# Shaping a minibinder for a LiaF-related protein

The target is a LiaF-related protein from Alteromonadaceae, or possibly one domain of it. Its binding site is mostly helical, with hydrophobic patches bordered by charged side chains. All structures and binding outcomes here are computed, not measured.

Target sequence: MPVILEDRPIEQVKEEVIDILVHNYSHAIISNEAFERRLDNVISATTNQQMMDQIADLDGRPDPDLQKQKEEHFSVNYANEPTEDTETLVNVLGSSDRTGQWTAPKEIRVYTFLGGAKIDFTDARFSSPNTVVKIFSVLGGDNIYVPENVNVVSKAVCVLGSSENAAPSIASRQAPTITIEGVMILSSLEIKVKTKIKEKLMAFANEMKAMFTGDSIR

The starting binder, 70 residues with two helices: SDDENEEKIEILMKVLMRLQHAQPELMQRLAREEKAGDKKKAKRLRAQIKQMNKLMKRIFRRLIKLLANQ

Predicted structure:
């Protein structure tokens, strides 16, 4: 049964609405003025209903098969994969991080005692379609940042602690998957989508510069 | 206010990405209509591509303005 609209994550609804607006604009279904007006309404919207109202009369690209998304969450088995490509992070009264451009091995093991780890996959290159992060933390705090185009599955067990996964698995079935496993005692784990806005804007500025320079239609 | 601006920046950035990714499809459709000899549809597609480029420039300028206020 479909989830009622107001229970859907607002970021997922926003992405769907933007995709549908651009699709209909690029196919000339709505005018330039209608697109700008509806976009402004989406930007100012505070509820999922307000966003969905902007596409209520439009045909959209269907959402990917939701059953396939559920199967990706449950069908991927990372625990049985042999790992000769393993990286280990050990934090005792300190912290460690993996940020920037790095190649994520098939398995990352994190051992934390009074400290924390920051693992930032937003600029990482993946060596495998499946990456496993095994976390064993005591009195720690770990943060995992993922880009928008990866799937995340969390199987971490928390004892007197918390685990928050704010990174829904809405990427395509061919996108890399990150599985988080392990045991956290008196510890916290936070998994977030992180967009590197400045770096993305520099990339867009370069593309837009090329577009403005070659403004004439060929 | 800063959180609101960051959300607006993210939306505009995603819209620009989607528009840029749609542009090759429009160019392919234009090429097909020119090959088929449908001059009326080709003219409409050229105008649409020109308007899309203008829209992307406006959105980019809005994005830069928001970034200057960060």
């Amino acid at each position: 049964m479909p989830v009622i609209l107001e229970d859907r994550p607002i970021e997922q609804v926003k992405e769907e609405v933007i995709d549908i607006l651009v699709h209909n604009y690029s196919h000339a279904i709505i005018s330039n003025e209608a697109f700008e007006r509806r976009l402004d309404n989406v930007i100012s919207a505070t509820t999922n209903q307000q966003m969905m109202d902007q596409i209520a009369d439009l045909d959209g690209r269907p959402d990917p098969d939701l059953q396939k998304q559920k199967e990706e969450h449950f069908s991927v088995n990372y625990a049985n994969e042999p790992t000769e490509d393993t990286e280990t992070l050990v934090n005792v009264l300190g912290s460690s991080d993996r940020t920037g451009q790095w190649t994520a091995p098939k398995e990352i093991r994190v051992y934390t005692f009074l400290g924390g780890a920051k693992i930032d996959f937003t600029d990482a290159r993946f060596s495998s379609p499946n990456t496993v992060v095994k976390i064993f933390s005591v009195l720690g705090g770990d943060n995992i940042y993922v880009p928008e185009n990866v799937n995340v599955v969390s199987k971490a067990v928390c004892v007197l602690g918390s685990s928050e996964n704010a990174a829904p698995s809405i990427a395509s079935r061919q996108a890399p998957t990150i599985t988080i496993e392990g045991v956290m005692i008196l510890s916290s784990l936070e998994i977030k989508v992180k967009t590197k806005i400045k770096e993305k804007l520099m990339a867009f500025a370069n593309e837009m510069k090329a577009m403005f320079t070659g403004d004439s239609i060929r | 206010s800063d959180d609101e601006n960051e959300e607006k920046i993210e939306i505009l950035m995603k819209v620009l990405m989607r528009l840029q990714h749609a542009q090759p499809e429009l160019m392919q459709r234009l090429a097909r209509e020119e090959k088929a000899g449908d001059k009326k549809k080709a003219k409409r597609l050229r105008a649409q591509i020109k308007q899309m480029n203008k829209l992307m420039k406006r959105i980019f300028r809005r994005l830069i303005k928001l970034l200057a206020n960060q």

Every change is made in the binder, and each mutant is compared with the baseline, the best design so far.

## Mutant 1

Q: What do p.Lys8Phe and p.Asn53Phe do?

A: They are predicted to impair binding severely and are dropped. Binder Lys8, in helix 1, rests against target Ile43, while binder Asn53, in helix 2, has no lasting partner. The mutant cannot be placed reliably on the target, so contacts cannot explain the loss.

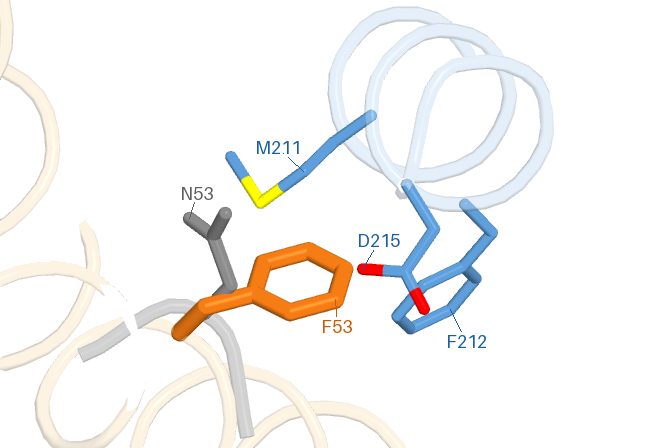
The p.Asn53Phe change laid onto the earlier pose, with the old side chain gray, the new one orange, and target Met211, Phe212 and Asp215 blue. Dashes in these pictures mark polar contacts in a single prediction; the text follows the consensus of the predictions, so the two can differ.

## Mutant 2

Q: How do p.Glu7Tyr, p.Ile11Thr and p.Asn53Asp fare?

A: Predicted binding improves, and all three enter the baseline. In helix 1, Tyr7 replaces an acid near target Glu11 and lies against target Lys14 and Ile43. Binder Thr11 retains isoleucine's packing and adds a hydrogen bond to target Lys14; binder Asp53 remains unpartnered. Less repulsion and added contact may help, but the pose moves and no change is tested alone.

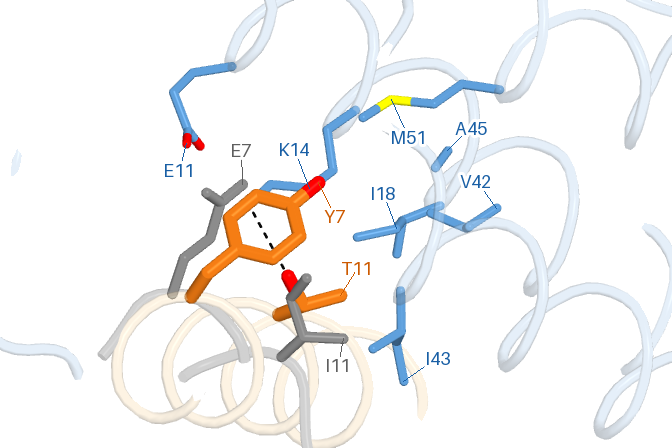
Changes p.Ile11Thr and p.Glu7Tyr beside target Glu11, Lys14 and Ile43.

## Mutant 3

Q: What follows from p.Pro24Glu and p.Lys65Arg?

A: The pair is predicted to improve binding and is kept. Neither position holds a target contact before or after, though the binder shifts and its Phe60 gains contact with target Phe212. Removing proline might steady helix 1, but the contacts offer no direct explanation.

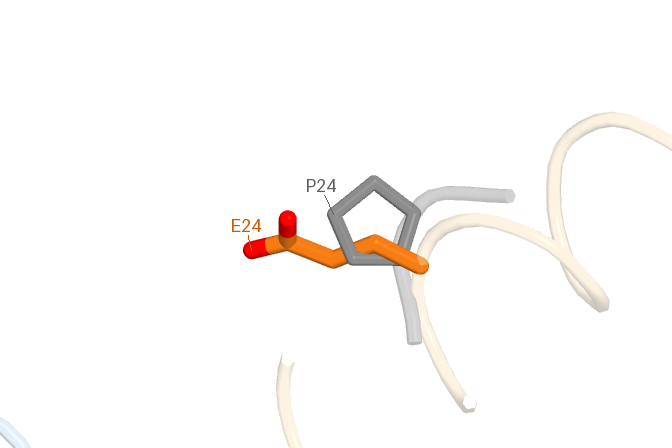
The p.Pro24Glu change, old binder laid onto the new pose, with no target residue close enough to draw.

## Mutant 4

Q: What happens with p.Leu12Asp and p.Arg58Lys?

A: They are predicted to impair binding, so the baseline stands. In helix 2, Lys58 preserves arginine's salt bridge to target Glu36. Binder Leu12 grazes target Leu39 and Ile43, whereas Asp12 grazes only Ile43, and helix 1 loses packing elsewhere. A charge beside this hydrophobic patch is the likelier cause.

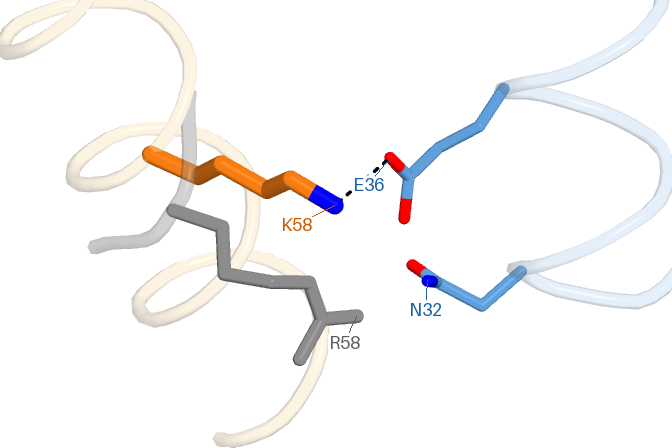
The p.Arg58Lys change with target Asn32 and Glu36.

## Mutant 5

Q: Where do p.Glu6Asp, p.Gln20Glu and p.Arg58Gln lead?

A: Predicted binding stays about level, and none is kept. Binder position 6 has no steady partner either way, and position 20 loses a faint contact with target Met208. Binder Gln58 gives up the salt bridge to target Glu36, suggesting that this bridge is dispensable.

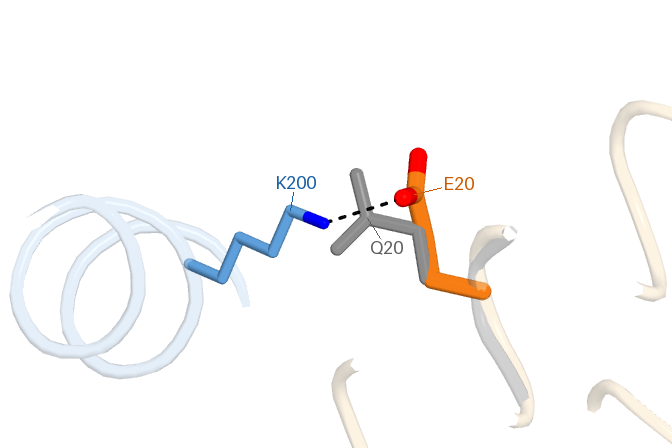
The p.Gln20Glu change near target Lys200, old binder laid onto the new pose.

## Mutant 6

Q: What about p.Gln20Ala and p.Asp53Thr?

A: Binding is predicted to be much the same, so the baseline remains. Binder Ala20 loses glutamine's light touch on target Met208, and neither residue at binder position 53 engages the target. Little contact seems to be at stake.

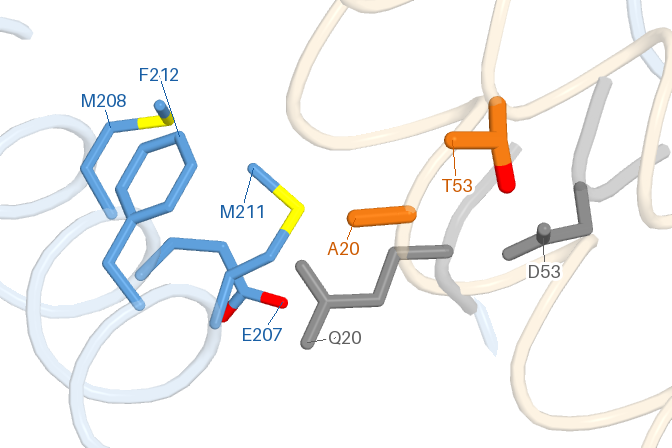
Changes p.Gln20Ala and p.Asp53Thr with target Glu207, Met208, Met211 and Phe212.

## Mutant 7

Q: How does the design respond to p.Met17Val and p.Met27Leu?

A: Modelled binding hardly moves, and both are set aside. In helix 1, the shorter Val17 loses methionine's packing against target Phe204, which therefore appears nonessential. Binder position 27 has no lasting contact in either form.

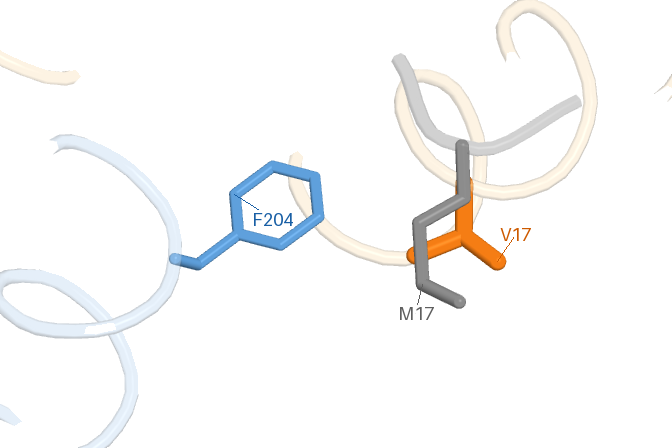
The p.Met17Val change beside target Phe204.

## Mutant 8

Q: What comes of p.Asp53Asn, p.Phe60Leu and p.Arg62Tyr?

A: These helix 2 changes are predicted to impair binding greatly and are discarded. Binder Tyr62 loses arginine's salt bridge to target Asp40. In a shifted pose, binder position 60 leaves target Ala205, Met208 and Phe212 for Tyr111, and binder Asn53 meets target Thr88. The lost bridge, the lost packing or both could be responsible.

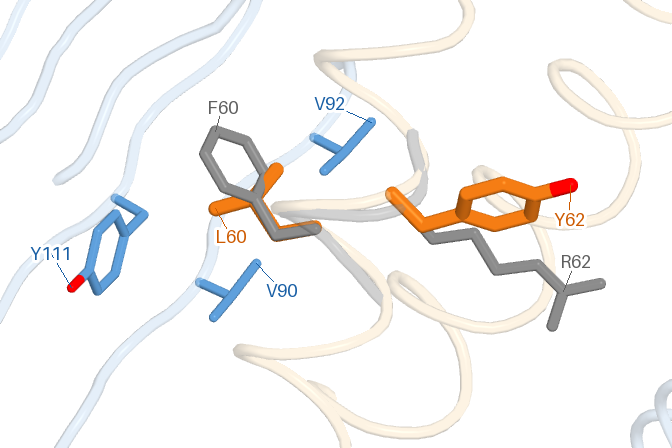
Changes p.Phe60Leu and p.Arg62Tyr with target Val90, Val92 and Tyr111, old binder laid onto the new pose.

## Mutant 9

Q: What is the effect of p.Lys57Arg and p.Phe60Trp?

A: Predicted binding is essentially unchanged, and neither is adopted. Binder position 57 loses contact with target Phe212, while binder Trp60 settles against target Leu201 in place of phenylalanine's partners. Phenylalanine itself is apparently not required here.

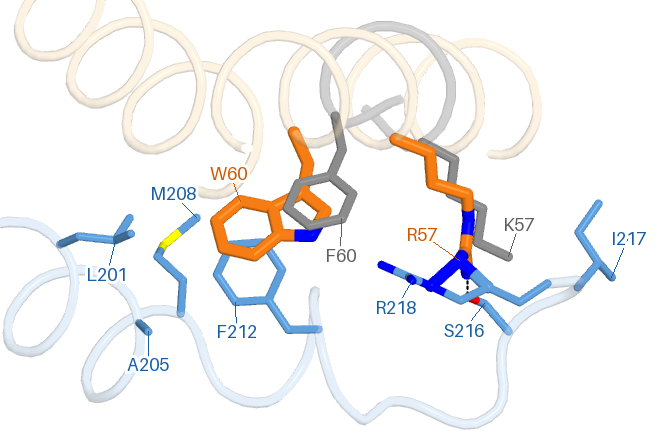
Changes p.Phe60Trp and p.Lys57Arg with target Leu201, Ala205, Met208 and Phe212.

## Mutant 10

Q: How do p.Glu10Asp and p.Lys14Leu turn out?

A: Together they are predicted to improve binding, and both join the baseline. In helix 1, binder Lys14 forms a salt bridge with target Glu15 but sits near the target's own Lys14. Leucine instead packs against target Glu15 and Ile18. Binder Asp10 gains only an unfavorable neighbor, target Glu11, so trading charge for packing at position 14 is the more plausible reason, though it is not isolated.

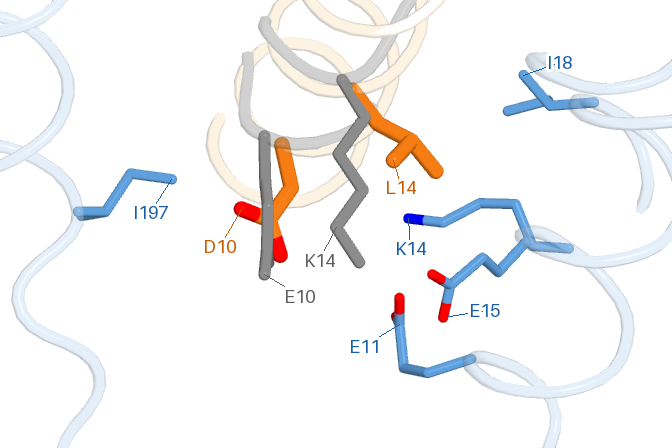
Changes p.Lys14Leu and p.Glu10Asp with target Glu11, Lys14, Glu15 and Ile18.

## Mutant 11

Q: What do p.Ile9Val and p.Arg29Leu bring?

A: They leave predicted binding about where it is and are not retained. In helix 1, Ile9 only brushes target Ile197, as Arg29 does target His27. Their replacements lose these contacts, which probably contribute little.

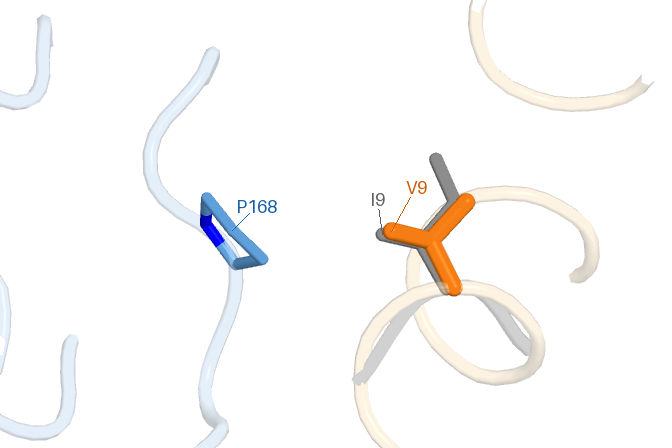
The p.Ile9Val change near target Pro168, old binder laid onto the new pose.

## Mutant 12

Q: And p.Gln51Glu with p.Phe60Arg?

A: No clear difference in binding is predicted, so the baseline holds. In helix 2, Gln51 skims target Tyr25 and Asn32, whereas Glu51 makes a backbone hydrogen bond to Tyr25. Binder position 60 moves from target Ala205 to Val159 and Ile185, again suggesting that it is no fixed anchor.

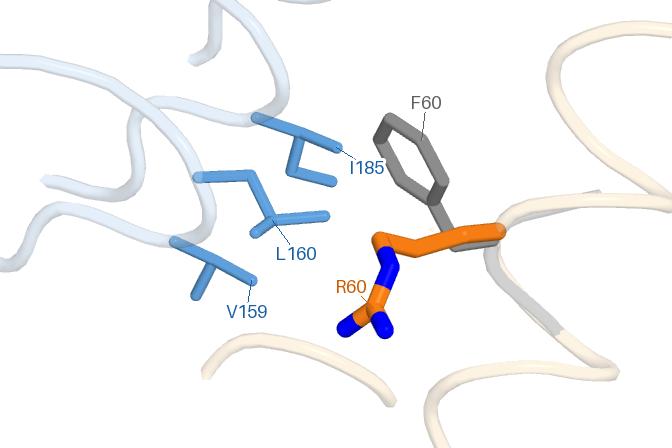
The p.Phe60Arg change with target Val159, Leu160 and Ile185, old binder laid onto the new pose.

## Mutant 13

Q: What results from p.Gln51Arg and p.Leu67Met?

A: Computed binding is similar, and neither carries forward. Binder Arg51, like glutamine, only skims target Tyr25 and Asn32. Near the end of helix 2, Met67 loses leucine's contact with target Leu201 at no evident net cost.

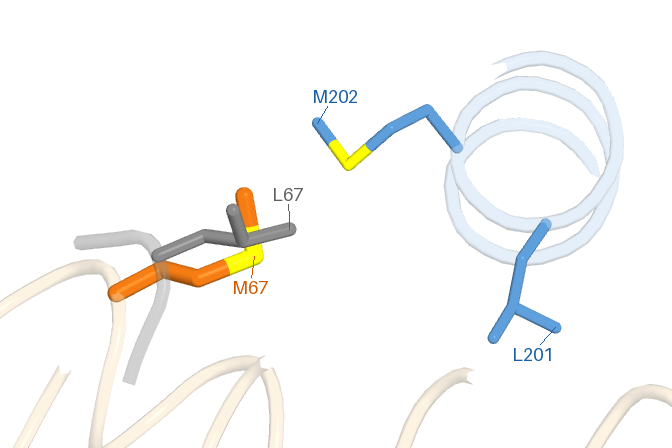
The p.Leu67Met change beside target Leu201 and Met202.

## Mutant 14

Q: How do p.Gln20Ala and p.Gln51Glu behave together?

A: The pair is predicted to be roughly neutral for binding and is left out. Binder Glu51 turns light contacts into hydrogen bonds with target Tyr25 and Asn32, while binder Ala20 loses the packing that glutamine now makes against target Met211. Helix 1 loses other packing too, so gains and losses may cancel.

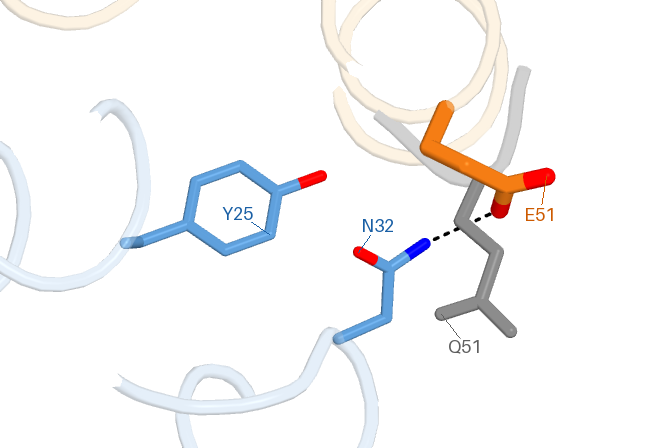
The p.Gln51Glu change with target Tyr25 and Asn32.

## Mutant 15

Q: What do p.His21Met and p.Leu67Val do?

A: Predicted binding remains comparable, and the baseline stays. Binder His21 grazes target Gln69, whereas methionine lies against target Lys70. Binder Val67 and Met13 both lack the baseline's contact with target Leu201, perhaps offsetting that gain.

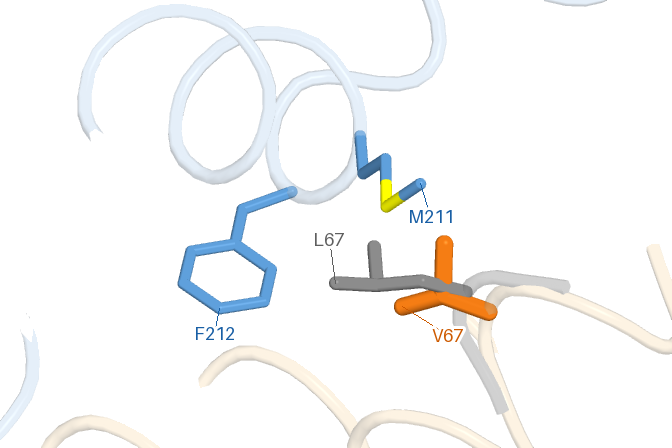
The p.Leu67Val change with target Met211 and Phe212, old binder laid onto the new pose.

## The resulting design

The best design is mutant 10, predicted to bind far better than the start. It carries p.Glu7Tyr, p.Glu10Asp, p.Ile11Thr, p.Lys14Leu, p.Pro24Glu, p.Asn53Asp and p.Lys65Arg, and its interface is modelled with confidence.

Final sequence: SDDENEYKIDTLMLVLMRLQHAQEELMQRLAREEKAGDKKKAKRLRAQIKQMDKLMKRIFRRLIRLLANQ

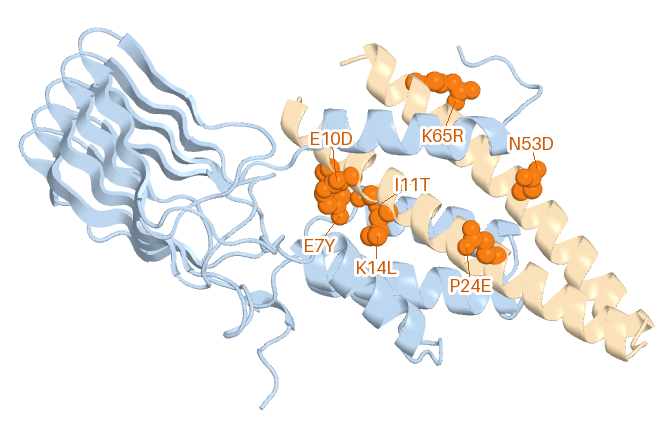
The final complex, target pale blue and binder pale orange, with side chains that differ from the start as orange spheres.

## What this target wants

The predictions favor uncharged side chains where helix 1 meets target Lys14, Ile18 and Ile43: an aromatic at binder position 7, a small hydrogen-bonding residue at 11 and an aliphatic one at 14, although each arrives alongside other changes.

Hydrophobic binder residues carry much of the remaining interface: Met13 and Leu16 against target Phe204, and Val15, Leu19, Met52 and Leu55 around target Tyr25 and Phe35. Binder Arg18 pairs with target Glu15 and Asp19. These binder positions are never varied, so their importance is inferred from contacts.

The predictions also favor retaining binder Arg62 opposite target Asp40, and avoiding an acid at binder position 12 or paired phenylalanines at 8 and 53, though all these warnings come from combined changes. Binder positions 20 and 51 appear permissive, and position 60 accepts tryptophan or arginine in the combinations tried.